Refining a nanobody against the toxin CcdB

The target is the toxin CcdB from Alphaproteobacteria: MATLVIRQFDLHPSPSTSSSADAPLICILQSHYLEAIDTVMVAPLLRAKGKVTATQVAVPVELEGEDYLLDVTLMANIERTSVGRPRGSLLSREYDIRRALDRLFTGF

The starting design is a nanobody (VHH): EVQLVESGGGTVQPGGSLRLSCEVSGTISNIVASGWDRQAPGKQRELVATITTGGSTFYADSVKGRFAISRDKDKNTVYLEMNNLKPEDTAVYYCDVEQLGGGRYRRLLSWGQGTQVTVSS

Folding the sequences together gives this model.
């Protein structure tokens, strides 16, 4: 049975229901070309708690009138079976996210 | 366990319209989202649209503005209205549901048998 492709920069519900108030969504960081691996690398979208500013490793995101911060320093590895249906996509922000990841790993 | 029955597929000319239906039955109380995916020959299965039980929707870029997902809670039915159809929309369309299963991190995805949509002149 073919399964739905988990695409890079798509947004999915957080796998933990207890954390949905502060981090309701995760963003897929891993390339969909690596689908044979049983896990995926993700980062949370944290609800903004006050003034939101971009950092070199965090991308401000607005969804449906609410402000979030995509913090790549909080990336985590989760099982593919924990990933639900896509809820959205940050593909339009791919350059900002790639830059944040480059900064995280290279310092530049 | 859920059962999913798709209908409404067929052959249309470019620019035409179709409405797909998916009747959902069985254990439905833990469904949190429903949707449509599609798979064209030689391609991977891709998202078309998602609708949550709260009514939020999400569409693939390739169909946004042309397709509309909706649901009827009373009939446990999910619809996909497809307008301005193009040859690249030719695929088998699958209805699916997302359920919160056992365990803290478990999501269960269930799929129907699919319905063929063909767009050709």
């Amino acid at each position: 049975m073919a399964t739905l492709v988990i695409r890079q920069f798509d947004l999915h519900p957080s796998p933990s229901t207890s954390s949905s108030a502060d981090a309701p969504l995760i963003c897929i960081l891993q390339s969909h070309y690596l689908e044979a691996i049983d896990t995926v690398m993700v980062a949370p979208l944290l609800r903004a708690k006050g003034k939101v500013t971009a950092t070199q490793v965090a991308v401000p995101v607005e969804l449906e009138g609410e402000d979030y911060l995509l913090d790549v320093t909080l990336m985590a590895n989760i099982e593919r079976t924990s990933v639900g249906r896509p809820r959205g996509s940050l593909l339009s922000r791919e350059y900002d996210i790639r830059r944040a990841l480059d900064r995280l790993f290279t310092g530049f | 366990e859920v059962q999913l029955v798709e209908s409404g597929g067929g052959t249309v000319q470019p620019g035409g319209s179709l409405r797909l239906s998916c009747e959902v039955s069985g254990t439905i109380s833990n469904i949190v989202a429903s949707g449509w995916d599609r798979q064209a020959p030689g391609k991977q299965r891709e998202l078309v649209a998602t609708i949550t039980t709260g009514g939020s929707t999400f569409y693939a870029d390739s169909v946004k503005g042309r397709f509309a997902i909706s649901r009827d809670k009373d009939k446990n039915t999910v619809y996909l209205e497809m307008n301005n159809l193009k040859p690249e929309d030719t695929a088998v369309y699958y209805c699916d549901v997302e359920q919160l299963g056992g365990g803290r991190y478990r999501r269960l995805l269930s799929w129907g048998q699919g319905t063929q949509v063909t767009v050709s002149s």

Everything said here about structures and binding comes from computational prediction, not measurement. Numbering is sequential along each chain, rather than by an antibody scheme.

The nanobody sits against a target loop containing R85, using both its framework and its CDR loops. Binder residues D37 and D96 form salt bridges with that arginine, while A49 and T50 hydrogen-bond to it. The binder's E98 pairs with target R87, and its F58 lies across target P86 through S89. On the flanks, framework Q44 and R45 meet the target's N-terminus and E35, and CDR3 approaches target P13 through S16. Each mutant carries replacements in the binder and is compared with the baseline, the best design so far.

1. According to the prediction, the S34A mutant binds about as well as the baseline. Serine and alanine at this CDR1 position both only graze target R85, so the hydroxyl seems to contribute little here. The baseline stays.

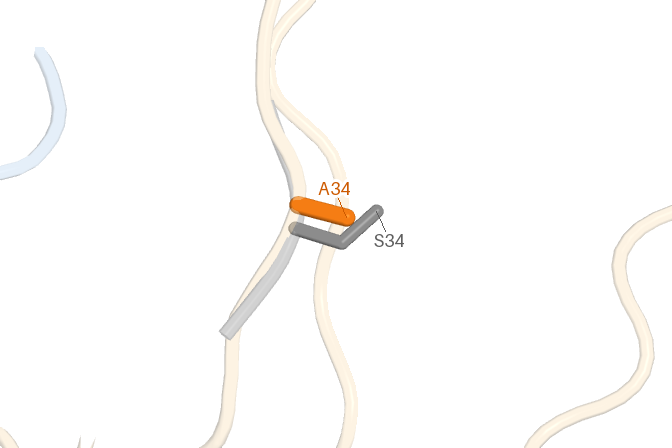
S34A, with the old side chain gray and the new one orange; target residues, blue in these close-ups, are too distant to appear here. Only one of the repeated predictions is pictured each time, with dashes for its possible hydrogen bonds; the discussion ignores those that don't recur across predictions.

2. My guess from the modelling is that I31F greatly weakens binding. I31, in CDR1, has no lasting contact with the target, yet the mutant cannot be placed reliably. The contacts do not explain this, though the larger ring might disturb the loop. I31 stays.

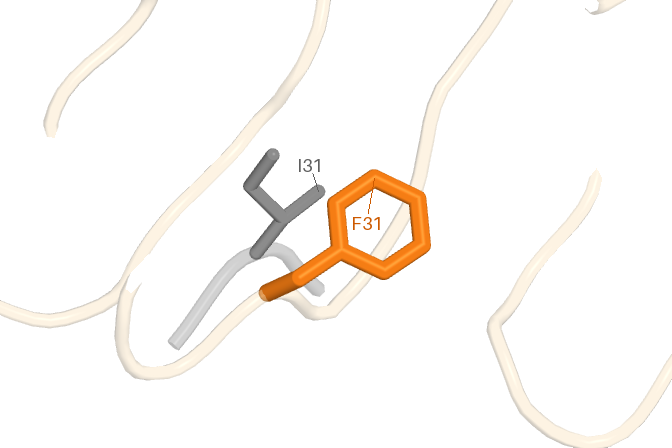
I31F, with no target residue near enough to draw.

3. With L100R, R106G and R107F in place in CDR3, the target is predicted to be engaged better than by the baseline. Neither L100 nor R106 had a steady contact. Now R100 hydrogen-bonds to the backbone of target S14 and P15 and rests against T17, while G106 bonds backbone to backbone with P15. R107 touched target P13 but brought its positive charge near R87. F107 removes that repulsion and covers target P13, S14, P15 and G84, and binder Y105 gains contact with target S82. These are all plausible gains, but their shares cannot be separated. This mutant becomes the baseline.

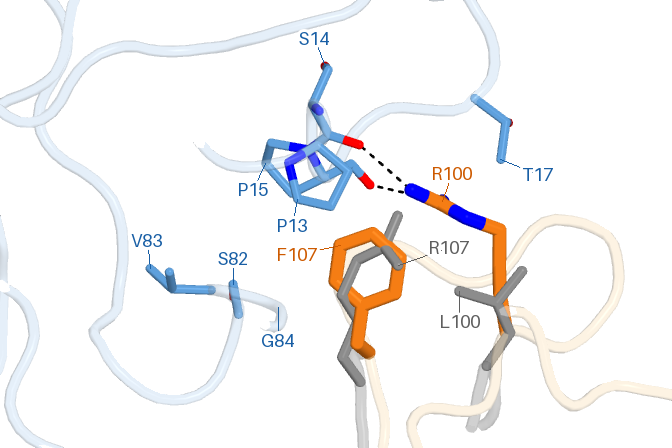
R107F and L100R beside target P13 through P15, T17 and S82 through G84.

4. The S34A mutant, made on this new baseline, is predicted to be far less able to bind. No reliable binding position emerges. S34 only brushes target R85 and the same replacement was neutral earlier, so the contacts offer no explanation. It is not kept.

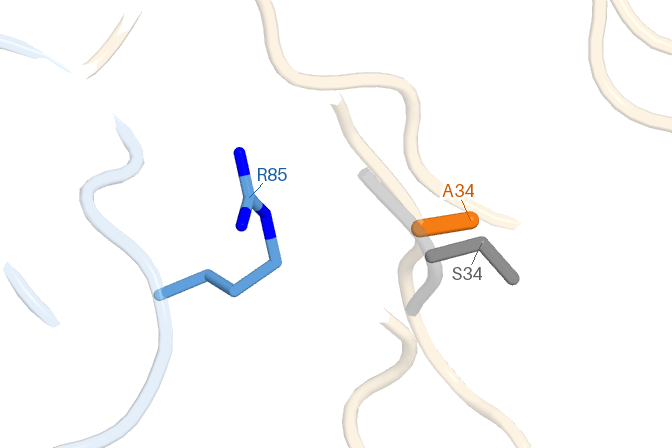
S34A near target R85.

5. Against the target, S34A, D96Y and F107Y make for a much worse predicted binder, with no dependable placement. Tyrosine at 96 cannot reproduce the salt bridge to target R85, and at 107 it adds a hydroxyl to a closely fitted ring. Either could be costly, but S34A alone already has this effect on the same baseline, so neither can be blamed. All are dropped.

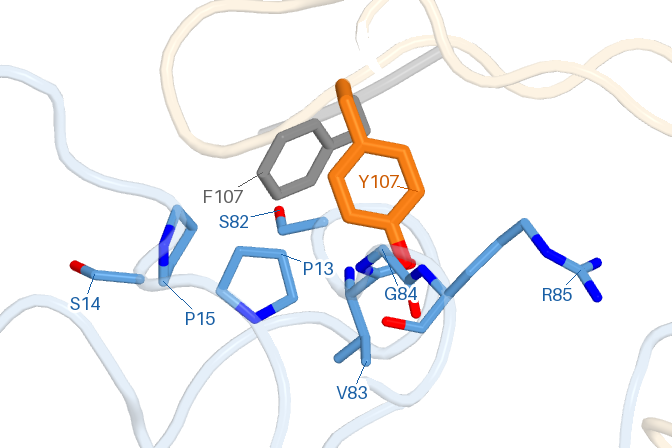
F107Y laid onto the earlier design's pose, with target P13 through P15 and S82 through R85.

6. What R100Q, F107L and L109G do in the model is sharply reduce binding. The mutant finds no convincing fit. Glutamine is shorter than the arginine that reached the backbone of target S14 and P15, leucine lacks the broad face of F107, and glycine removes a side chain that skimmed target V83 and R85. The losses may add up. The baseline stays.

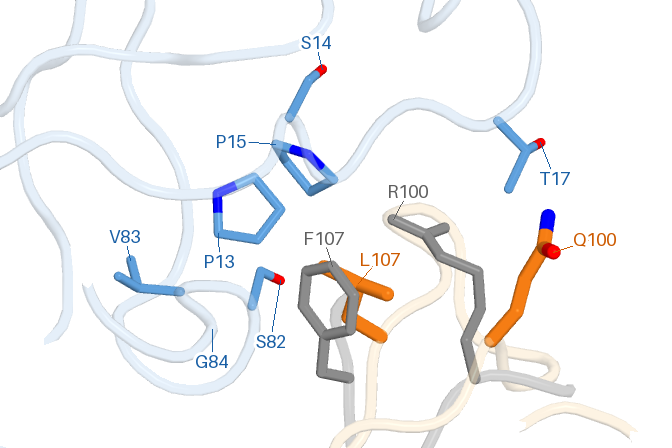
F107L and R100Q with target P13 through P15, T17 and S82 through G84.

7. According to the prediction, the L109H mutant binds better than the baseline. Leucine at this CDR3 position only skimmed target V83 and R85. Histidine settles against target L4 and G84 and hydrogen-bonds to the backbone of V83, suggesting that this spot suits a flat ring with a polar edge. Binder W111 also gains contact with target A2, while Q44 and R45 give up interactions with target V5. H109 is carried forward.

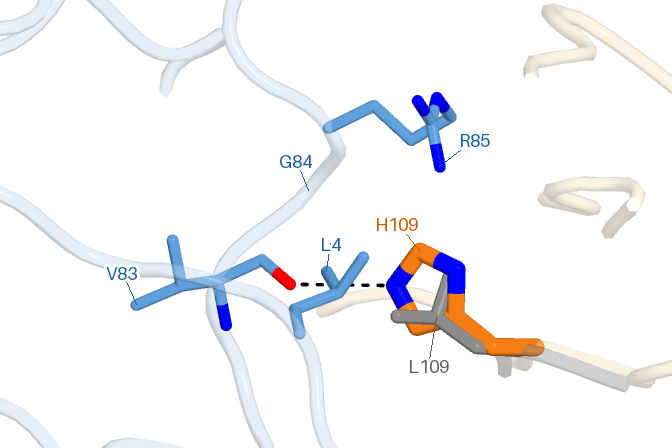
L109H among target L4, V83, G84 and R85.

8. My guess from the modelling is that A33S, G35D and F107V together weaken binding greatly. The complex becomes too uncertain to read. In CDR1, A33 and G35 lay at the fringes of target R87 and R85, respectively. An aspartate might seem attractive there, but it needs room and joins an already acidic group of binder residues. Valine probably also covers less of target P13, S14 and G84 than F107. None is isolated, and none is kept.

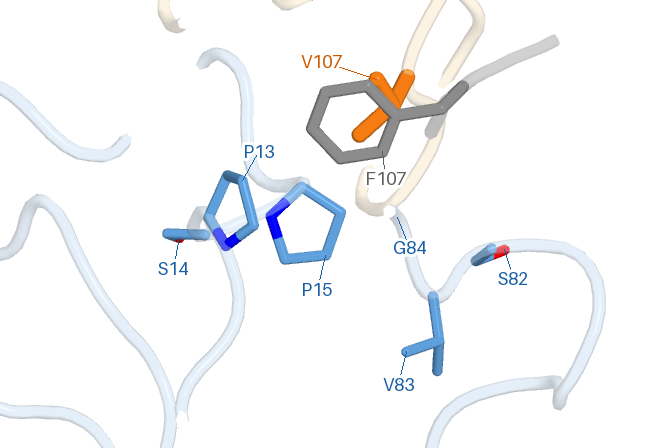
F107V facing target P13 through P15 and S82 through G84.

9. With S34A in place on the H109 baseline, the target is predicted to be engaged about as well as before. Either side chain makes only marginal contact with target R85. The earlier large loss does not recur, so it may reflect that particular background or uncertainty in the prediction. S34 stays.

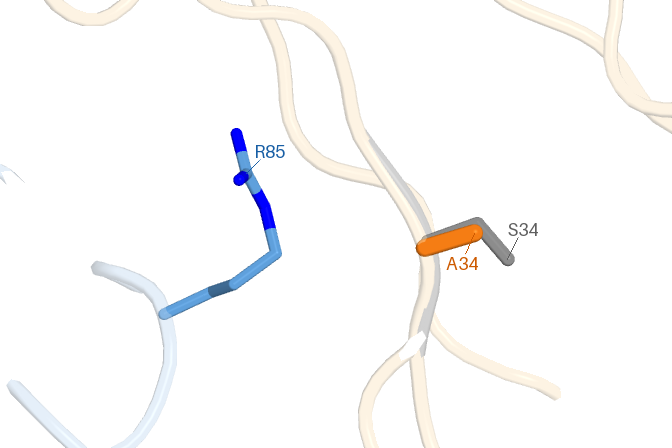
S34A beside target R85.

10. The mutant with R100K, G103D and H109N in CDR3 is predicted to be less able to bind. Lysine touches target P15 and bonds to the backbone of S16, but loses arginine's bonds to S14 and P15. Asparagine only grazes target L4, G84 and R85, without histidine's bond to V83. Position 103 remains at the edge of target T17. Keeping charge or polarity apparently does not suffice at 100 and 109, although their effects are entangled. The baseline stays.

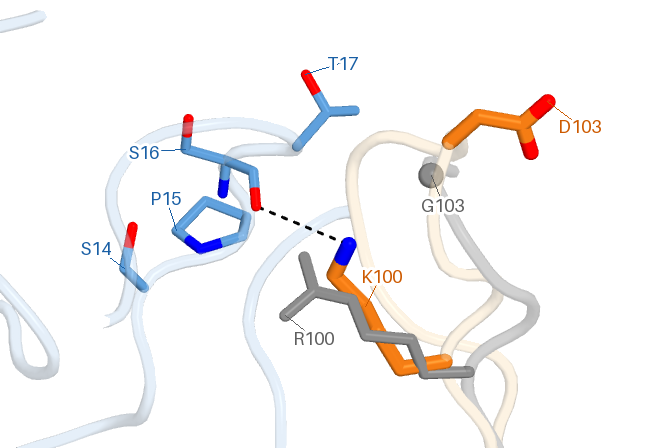
R100K and G103D along target S14 through T17.

11. Against the target, G35Y makes for a far worse predicted binder. Where glycine hardly met target R85, tyrosine presses against it and hydrogen-bonds to R87, but the whole nanobody shifts. New bonds form to target T3 and E64, while the backbones of binder W36 and A49 lose their bonds to target R85, and binder Q44 releases target E35. The ring probably crowds the arginine's site, showing that added contacts can cost more than they bring. G35 stays.

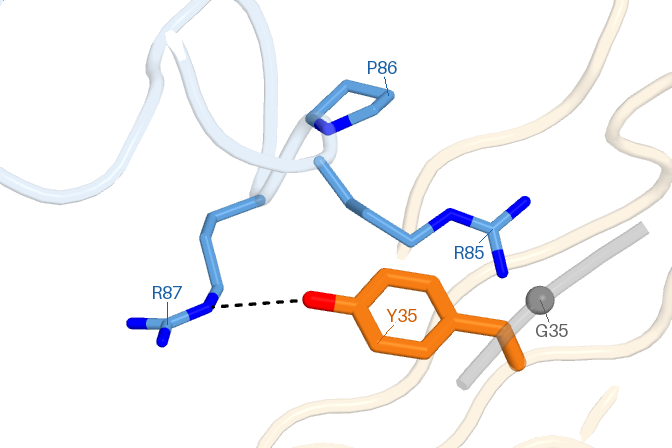
G35Y against target R85, P86 and R87.

12. What V32T does, as predicted, is boost binding. Threonine resembles valine in shape but carries a hydroxyl, and both only brush target R87 from CDR1. Elsewhere, binder F107 gains a backbone-to-backbone bond with target S82, while binder E98 loses some contact with target R85. The local contacts do not explain the gain, which may be indirect. T32 joins the baseline.

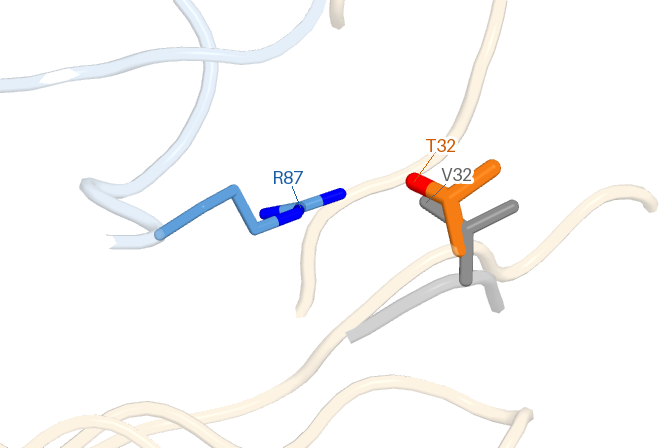
V32T near target R87.

13. According to the prediction, the R104G mutant binds much as the baseline does. This CDR3 arginine only grazed target P15 and T17, whereas glycine's backbone hydrogen-bonds to T17. Binder R100 trades close packing against that threonine for a hydrogen bond, but binder Y105 loses target S82 and binder Q44 loses target E35. Gains and losses seem to cancel, and R104 stays.

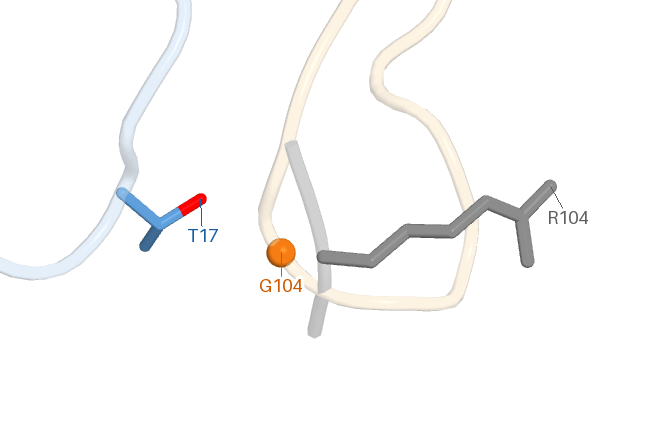
R104G next to target T17.

14. My guess from the modelling is that G35Y, Y105I and G106S severely weaken binding. No trustworthy arrangement results. Isoleucine removes the ring that lay against target P15, S16 and S82, and serine may hinder the backbone bond from G106 to target P15. Since G35Y was very damaging alone, this says little about the other replacements. All are discarded.

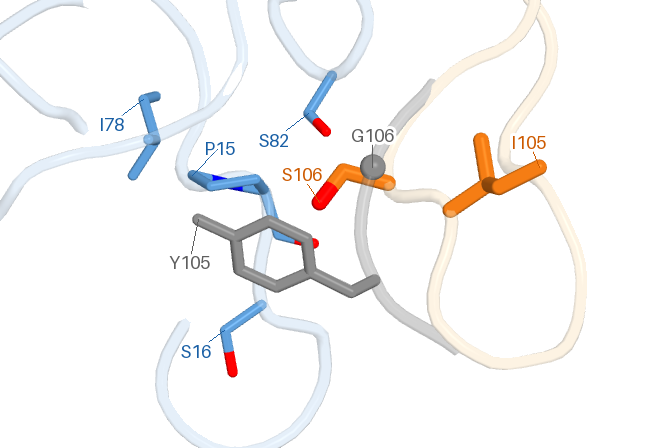
Y105I and G106S laid onto the earlier design's pose, with target P15, S16, I78 and S82.

15. With D96E, G106A and F107M in place, the target is predicted to be engaged far worse than by the baseline. E96 keeps the salt bridge to target R85, but A106 loses the backbone bond to target P15. M107 retains target P13, V83 and G84, leaves S14 and P15, and moves its backbone bond from S82 to T81. Binder Q44, R45 and T50 also lose interactions with target E35, V5 and P86, respectively. Even conservative replacements can apparently unsettle the fit when combined. None is kept.

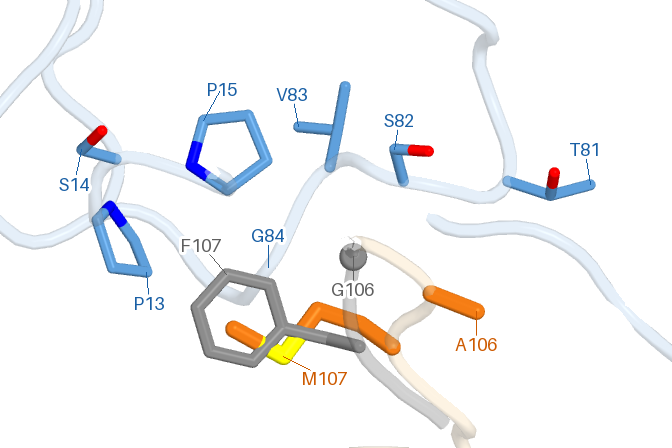
F107M and G106A with target P13 through P15 and T81 through G84.

16. The S34A mutant, now on the T32 baseline, is predicted to be about as able to bind. Contact with target R85 is again faint with either residue, and the baseline stays.

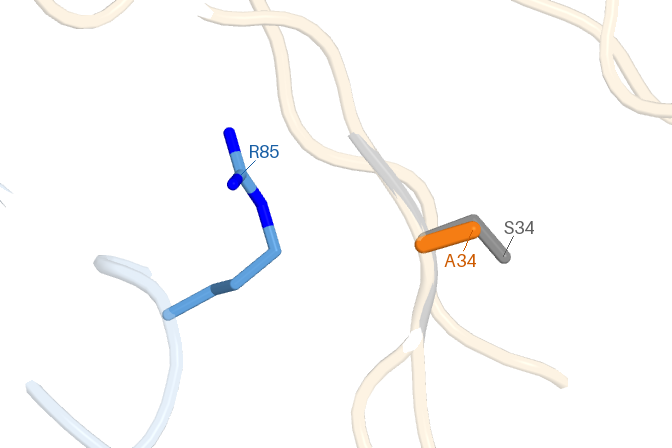
S34A alongside target R85.

17. Against the target, Y105F, G106Q and F107D make for a much poorer predicted binder, whose position is unresolved. F105 keeps its ring, but Q106 adds bulk where the backbone met target P15. D107 puts a charge where phenylalanine covered target P13 through P15, V83 and G84. These last two look the likelier causes, though neither is isolated. The baseline stays.

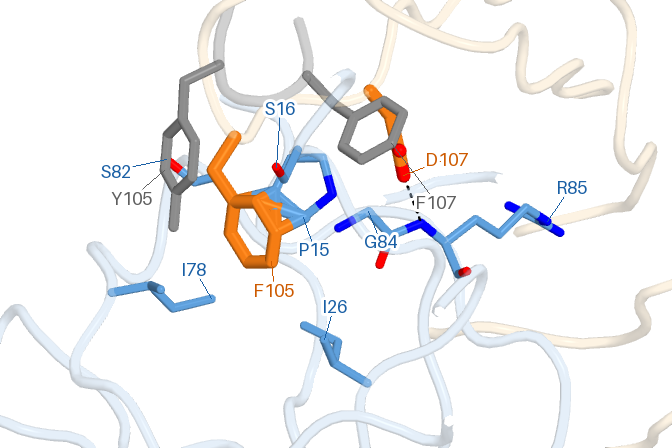
F107D and Y105F with target P15, S16, I26, I78, S82, G84 and R85.

18. What F58N does, in the prediction, is reduce binding. The CDR2 phenylalanine spanned target P86 through S89, whereas asparagine reaches only R87, and binder T50 loses its bond to the backbone of target P86. A broad ring seems to suit this stretch better than a small amide. F58 stays.

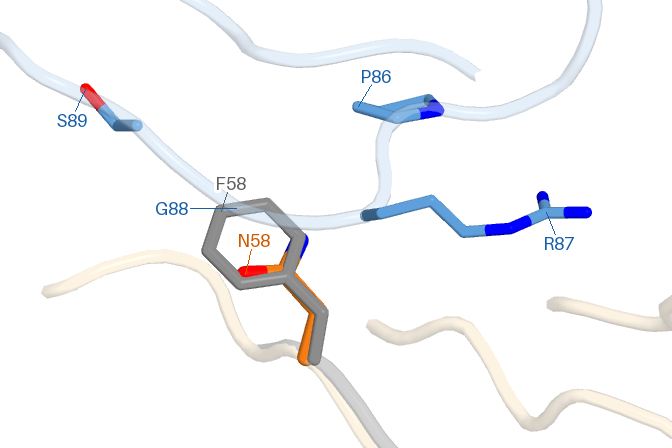
F58N over target P86 through S89.

The best design overall comes from mutant 12. It carries V32T, L100R, R106G, R107F and L109H, has a confidently modelled interface, and is predicted to bind far better than the start.

Its sequence is: EVQLVESGGGTVQPGGSLRLSCEVSGTISNITASGWDRQAPGKQRELVATITTGGSTFYADSVKGRFAISRDKDKNTVYLEMNNLKPEDTAVYYCDVEQRGGGRYGFLHSWGQGTQVTVSS

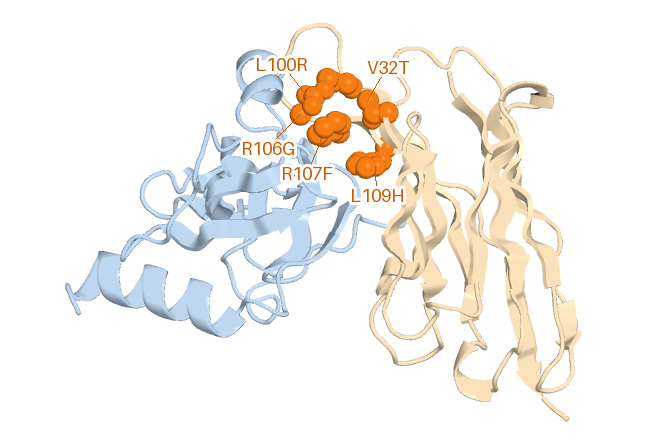
The final complex, with the target pale blue, the binder pale orange and side chains that differ from the start as orange spheres.

The predictions favor a binder built around target R85, with acids at binder positions 37 and 96, hydrogen bonds from T50 and the backbones of W36 and A49, and room left by G35. E98 complements target R87, and an aromatic ring at 58 covers target P86 through S89. Framework Q44, R45 and W111 hold the flank formed by target E35 and the N-terminus.

In CDR3, they favor R100, Y105, G106 and F107 against the target loop from P13 to T17 and the stretch from S82 to G84, though the evidence concerns these residues in combination. Single replacements support a polar ring, histidine, at 109 and threonine at 32. The predictions argue against bulky rings at 31 or 35, a small polar residue at 58, and probably a positive charge at 107 near target R87. Alanine at 34 offers no predicted gain.